Side-chain swaps in a nanobody against an acyl carrier protein

The site on this acyl carrier protein, from a PVC group bacterium, poses a mixed chemical problem. Its helices and loops set hydrophobic side chains among acidic ones, so a binder has to cover greasy surface while accommodating nearby charge. Every structure here is computed, and every binding outcome is inferred from those models rather than measured.

Target sequence: MATSEEVFEKVQETLVDALGVDDDEVTREATLIGDLGAESIDFLDIIFRLEKNFDIKIPRGELFPENLAAADSGFVEDGVVTDKGIAELRARMPHADVDSFADDPKVENIQELFTVDMICKFLESKVNG

Starting nanobody: QVQLQESGGGLVQAGGSLRLSCAASGSIDVIATMGWYRQAPGKQRELVAHSDMFANTKYADSVKGRFTISRDNAKNTVYLQMNSLKPEDTAVYYCNAEAYSRERGKQDYWGQGTQVTVSS

Modelled complex:
Amino acid sequence: MATSEEVFEKVQETLVDALGVDDDEVTREATLIGDLGAESIDFLDIIFRLEKNFDIKIPRGELFPENLAAADSGFVEDGVVTDKGIAELRARMPHADVDSFADDPKVENIQELFTVDMICKFLESKVNG
Amino acid sequence: QVQLQESGGGLVQAGGSLRLSCAASGSIDVIATMGWYRQAPGKQRELVAHSDMFANTKYADSVKGRFTISRDNAKNTVYLQMNSLKPEDTAVYYCNAEAYSRERGKQDYWGQGTQVTVSS
């Protein structure tokens, strides 16, 4: 059984190694893109490092969904995620803070749902079962 | 290893259109970013457009509104629709892919290039 603190510490170490950030920059509230500067290739590096460090498999799209803003889905209208889109986000990202996103649901900010806290909660669920 | 195969280049009159394709093949784990660069004679290679794994796109200012990148992740293929072509778009267009493998980490791949010539 891994504690929330143990999971966070391993995630923090992983992100420091993958992104070259300082450990004090890695807070639970930090966003991978806006706060920690992650680029697309870094997300893949992070996933593989997490798989190794936690001895788990993370299928493609399970931690970081790829099609959240598909234009023909009815999920986005005029650059804003619709109520239907918000419901889909809640279903696909149970560990993300969709409620806060829903207060100003601009599609350009949808990847700010990828936070350190979201990663930690995903891993706690995956490891402790 | 990963190989990139471009197609769709050729000669076209100004104002015309071309569609470039690039398919990645070989031992591929995951491709993070695919895109297009171009190089005119005597000039440095420059980014034209790229699309990341989340479908975010970036374009050079000189092609915005005229070129559209799209990506088929199932086929590991990227496309560049080039409309309203101008003589200054004449260049060799190179496909690029940033990929990740568990054995080799981050890898950067380039195609051999396809010539696009826009006549006035």

Numbering is sequential along each chain, not by an antibody scheme. All swaps are in the nanobody, and each mutant is compared with the parent sequence, meaning the best design so far.

1. The binder is changed by T33L/F54Y, and the predicted result is a large impairment. In the parent sequence, CDR1 Thr33 only grazes target Ser40, while CDR2 Phe54 lies against target Phe43, Phe64, Gln111 and Phe114. The mutant cannot be placed reliably. A hydroxyl may be costly among those rings, but the swaps cannot be judged separately.

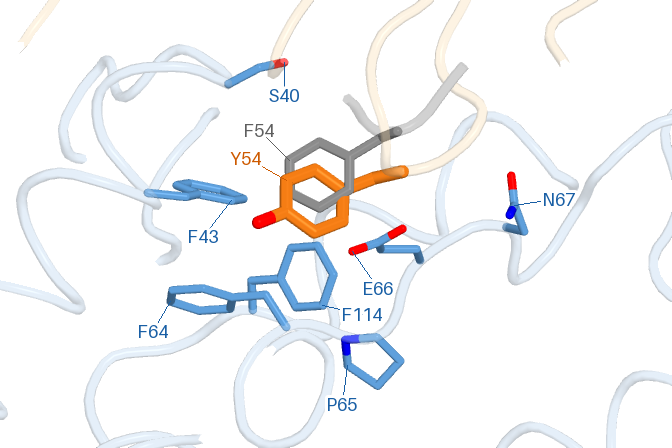
F54Y near target Phe43, Phe64 and Phe114, with the old side chain gray, the new one orange and target residues blue. Dashes in these pictures mark polar contacts in a single prediction; the text goes by what most predictions agree on, which may be fewer bonds.

2. A32F/Y100V is evaluated for binding, and the computed call is unfavorable. CDR3 Tyr100 covers target Ile41, Leu44, Asp45 and Phe48 and hydrogen-bonds to Asp45; valine reaches only Ile41 and Leu44. In CDR1, Phe32 trades target Ile41 for Phe43 and gives up Ala32's backbone hydrogen bond to target Ser40. The binder shifts and its CDR2 contacts rearrange, perhaps because of added bulk at one position, lost reach at the other, or both.

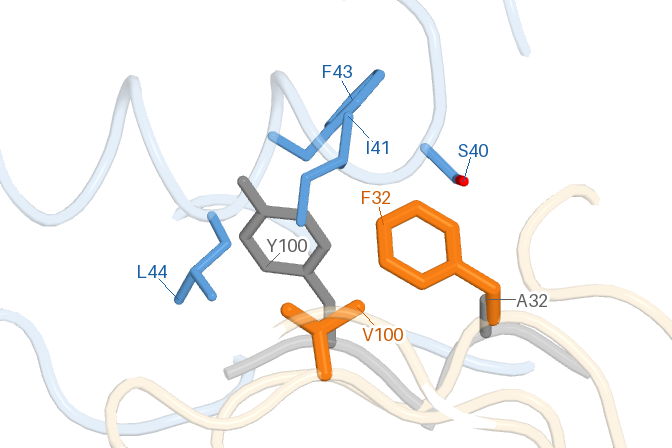
A32F/Y100V near target Ser40, Ile41, Phe43 and Leu44, with the old binder laid onto the new pose.

3. Predicted effect on affinity, F54L: detrimental. No dependable pose emerges. Leucine is still hydrophobic, so this lone swap suggests that target Phe43, Phe64 and Phe114 favor the size and flat face of a ring.

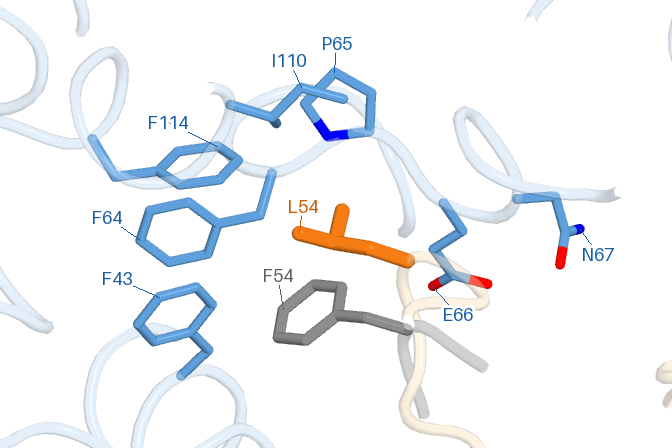
F54L beside target Phe43, Phe64 and Phe114.

4. I'd call Y100K a heavy loser for predicted binding. Lysine could in principle pair with target Asp45, but the model finds no settled arrangement. A flexible, charged chain is probably a poor substitute for a ring over target Ile41, Leu44 and Phe48.

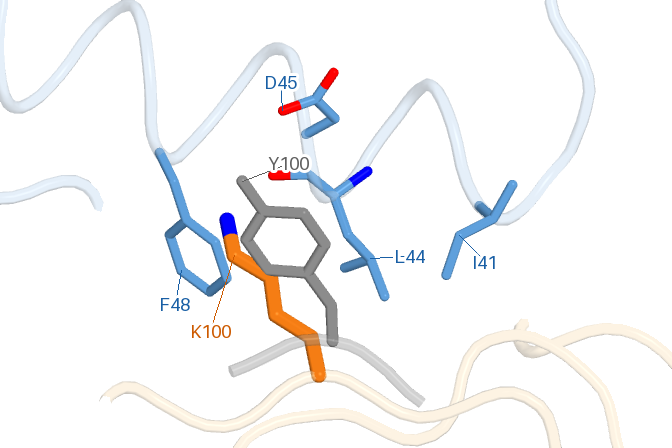
Y100K laid onto the earlier design's pose, near target Ile41, Leu44, Asp45 and Phe48.

5. Mutant M53D is predicted to bind far more loosely than the parent sequence. CDR2 Met53 rests against target Leu44 and Glu66, whereas the mutant's position is uncertain. Aspartate plausibly removes hydrophobic cover from the leucine while bringing like charge toward the glutamate.

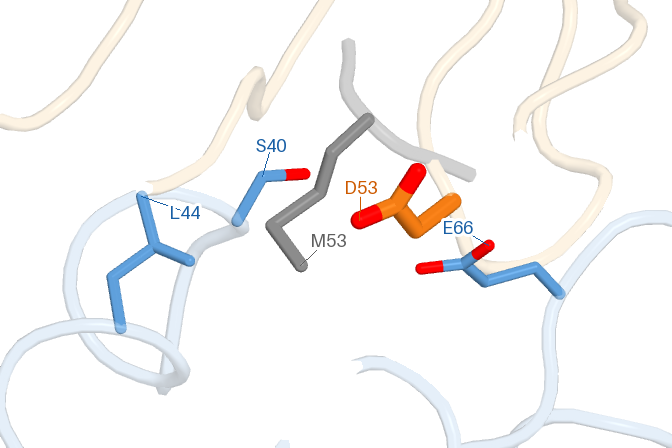
M53D near target Ser40, Leu44 and Glu66.

6. The binder is changed by T33I/F54I, and a large impairment is predicted. Again no trustworthy complex forms. A branched chain may fit the target's phenylalanine cluster poorly, as with leucine, although the swap beside target Ser40 could also contribute.

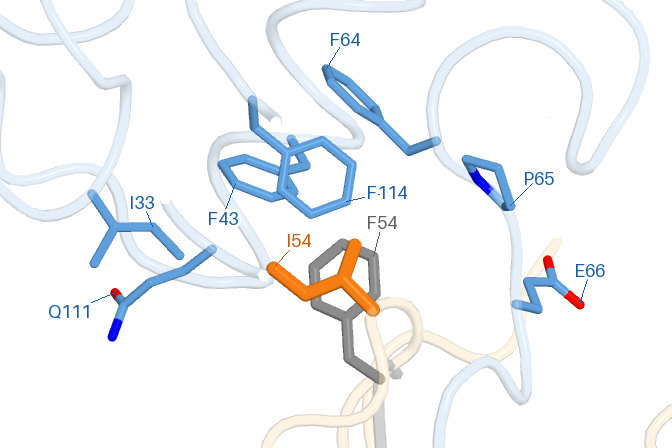
F54I near target Phe43, Phe64, Gln111 and Phe114.

7. N56F is evaluated for binding, and the computed call is strongly favorable. CDR2 Asn56 hydrogen-bonds to target Gln111; phenylalanine instead settles against target Ala69, Val107 and Ile110. Binder Met53 leaves target Glu66, and backbone hydrogen bonds now join it to target Asn67, and binder Phe54 to target Leu68 and Ala69. The ring appears to cover a hydrophobic patch and help seat CDR2 along the target loop. This mutant becomes the parent sequence.

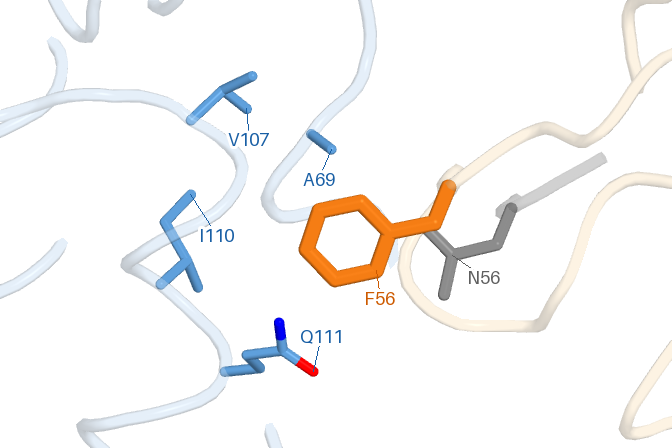
N56F among target Ala69, Val107, Ile110 and Gln111.

8. Predicted effect on affinity, D52E/M53Y: strongly detrimental. In the parent sequence, CDR2 Asp52 hydrogen-bonds to target Ser40, and Met53 touches target Leu44 while bonding to the Asn67 backbone. The mutant yields no credible pose. Either the longer acid or the bulkier ring could disturb this close fit.

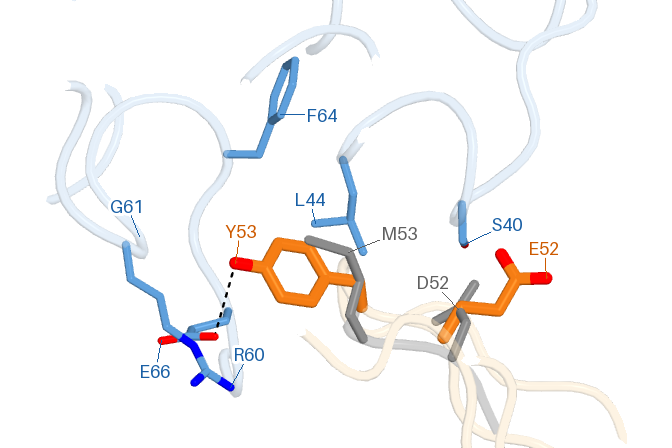
D52E/M53Y near target Ser40, Leu44, Phe64 and Glu66.

9. I'd call D29Y/Y100R a loser for predicted binding. CDR1 Asp29 has no steady partner, but Tyr29 reaches target Phe48 and makes a backbone hydrogen bond to target Arg60. Arg100 keeps tyrosine's neighbors and forms a salt bridge with target Asp45. Other contacts appear too, while binder Asp52 sits less snugly against target Ser40. These contacts do not readily explain the decline.

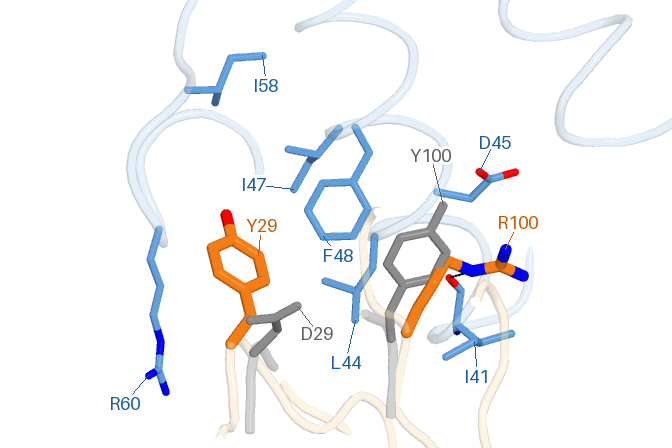
D29Y/Y100R near target Leu44, Asp45, Phe48 and Arg60.

10. Mutant A55D/E98V is expected to bind far more loosely than the parent sequence. CDR2 Asp55 meets target Asn67, Ala69 and Ala70 just as alanine does, and CDR3 position 98 only brushes target Ile41 either way. The contacts leave the loss unexplained. An unpaired charge against the loop is one possible cost, but neither swap is isolated.

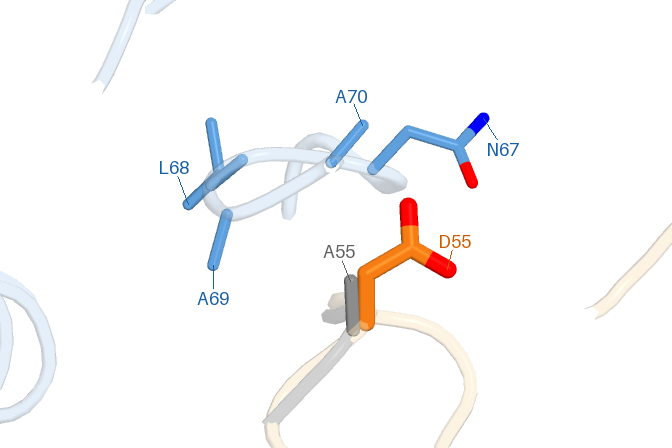
A55D beside target Asn67, Leu68, Ala69 and Ala70.

11. The binder is changed by Y100K, now alongside Phe56, and the prediction is a large impairment. Lysine spans the same target residues as tyrosine and forms a salt bridge with target Asp45. Framework Asn73 gains a hydrogen bond to target Glu66, while binder Asp52 loses its close fit against target Ser40. The ion pair apparently cannot repay the loss of a broad ring on a largely hydrophobic surface.

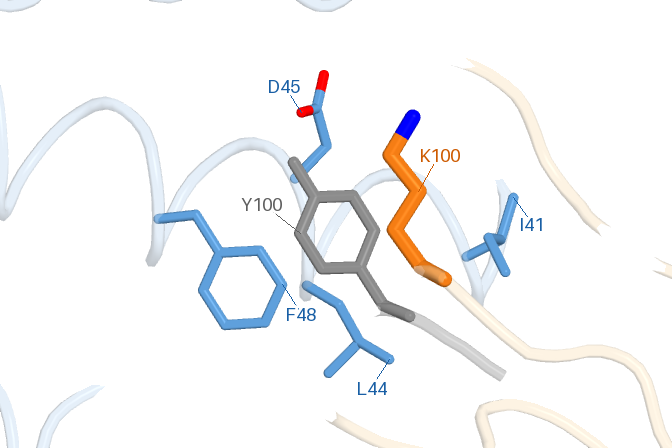
Y100K against target Ile41, Leu44, Asp45 and Phe48.

12. F56I/K106S is evaluated for binding, and the computed call is strongly unfavorable. Ile56 touches target Gln111 instead of the Ala69, Val107 and Ile110 patch. In CDR3, Ser106 stays by target Ile41 but lacks lysine's salt bridge to target Asp42. Binder Asp52 also loosens against target Ser40. Lost hydrophobic cover and lost charge pairing could each matter.

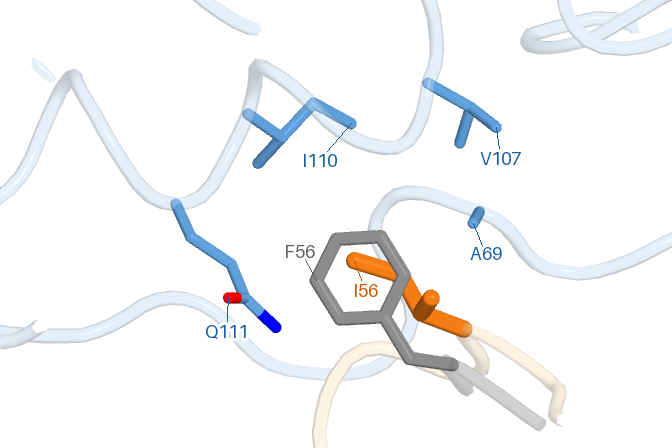
F56I near target Ala69, Val107, Ile110 and Gln111.

13. Predicted effect on affinity, R102L: detrimental. CDR3 Arg102 lies against target Phe48 and forms a salt bridge with target Glu51. Leucine keeps only the Phe48 contact, and binder Met53 regains target Glu66. The lost ion pair is the likeliest cause, since arginine can serve both a ring and an acid.

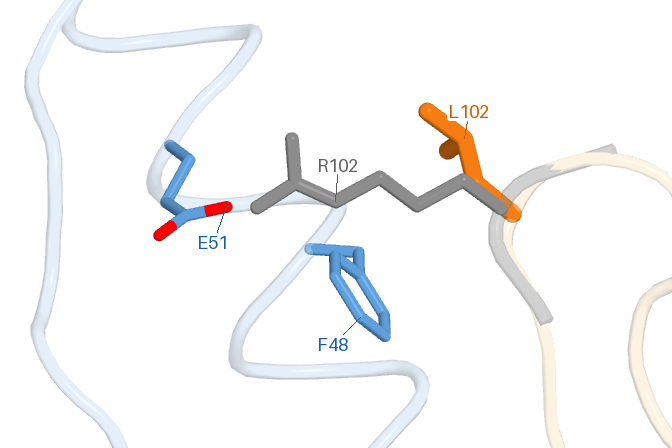
R102L beside target Phe48 and Glu51.

14. I'd call A32L a heavy loser for predicted binding. Ala32 nestles against target Ser40 and Ile41, whereas leucine meets Ile41 and Leu44. Binder Asp29 gains a backbone hydrogen bond to target Arg60, but binder Tyr100 loses target Asp45 and binder Asp52 eases away from target Ser40. The extra bulk seems to prop neighboring loops off the helix.

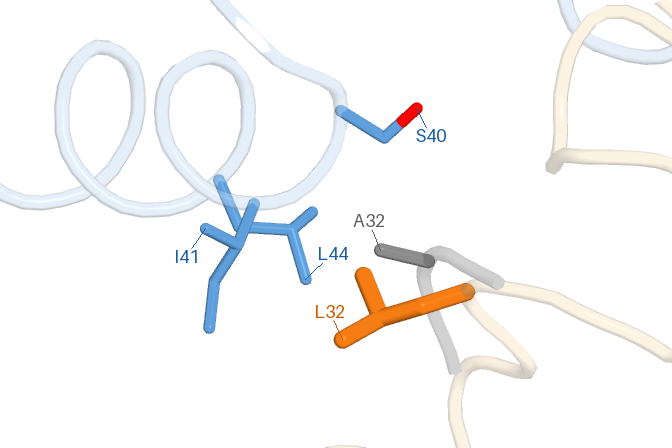
A32L near target Ser40, Ile41 and Leu44.

15. Mutant A55G/Y100F is predicted to bind more tightly than the parent sequence. Gly55 only skims target Asn67, Ala69 and Ala70, where alanine makes firmer contact. Phe100 keeps target Leu44, Asp45 and Phe48, dropping Ile41 and the hydrogen bond to Asp45. Glycine may relax the CDR2 turn, or a plain ring may suit the helix better, but the thinner contacts settle neither idea. Both swaps are carried forward.

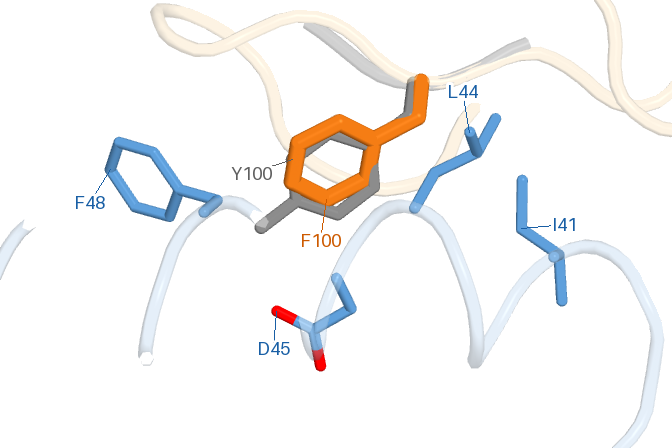
Y100F against target Ile41, Leu44, Asp45 and Phe48.

16. The binder is changed by I28T, and the predicted result is enhancement. Neither side chain at this CDR1 position touches the target steadily, but binder Val30 gains contact with target Arg60. The effect is presumably indirect, perhaps through the shape of the loop. This swap is kept.

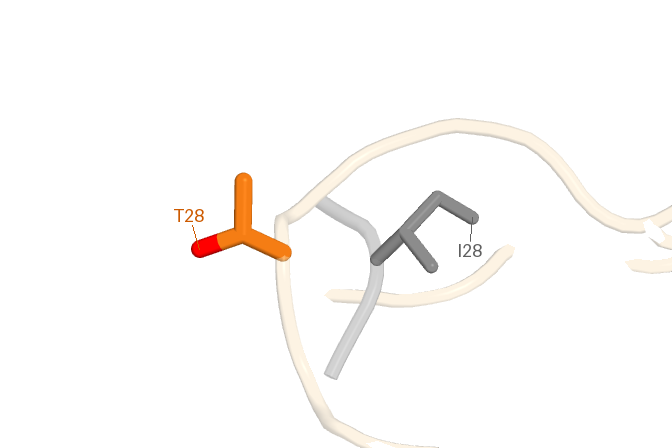
I28T, with no target residue close enough to be drawn.

The best design overall carries I28T/A55G/N56F/Y100F. Its interface is modelled with confidence, and it is predicted to bind far better than the starting nanobody.

Final nanobody: QVQLQESGGGLVQAGGSLRLSCAASGSTDVIATMGWYRQAPGKQRELVAHSDMFGFTKYADSVKGRFTISRDNAKNTVYLQMNSLKPEDTAVYYCNAEAFSRERGKQDYWGQGTQVTVSS

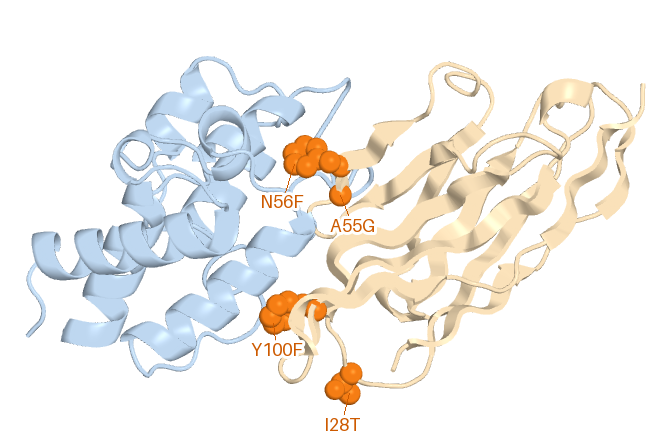
The whole final complex, with the target pale blue, the binder pale orange and side chains that differ from the start as orange spheres.

For this target, the predictions favor aromatic rings on the hydrophobic patches. Binder Phe54 fits among target Phe43, Phe64, Pro65 and Phe114, binder Phe56 covers target Ala69, Val107 and Ile110, and binder Phe100 lies over target Leu44, Asp45 and Phe48. The ring at 56 gives the clearest single gain, and the one at 100 appears not to need a hydroxyl.

Around these rings, the models favor binder Asp52 bonding to target Ser40, binder Met53 covering target Leu44, and the CDR2 backbone pairing with target Asn67 to Ala69. Positive charge suits binder 102, opposite target Glu51, and probably binder 106, opposite target Asp42. Binder 32 is best kept small, the preferred design has glycine at 55, and threonine at 28 seems to help indirectly.

The predictions argue against aliphatic replacements for the rings, bulk at binder 32, an acid at 53 and possibly 55, and positive charge at 100, even when it forms a salt bridge with target Asp45.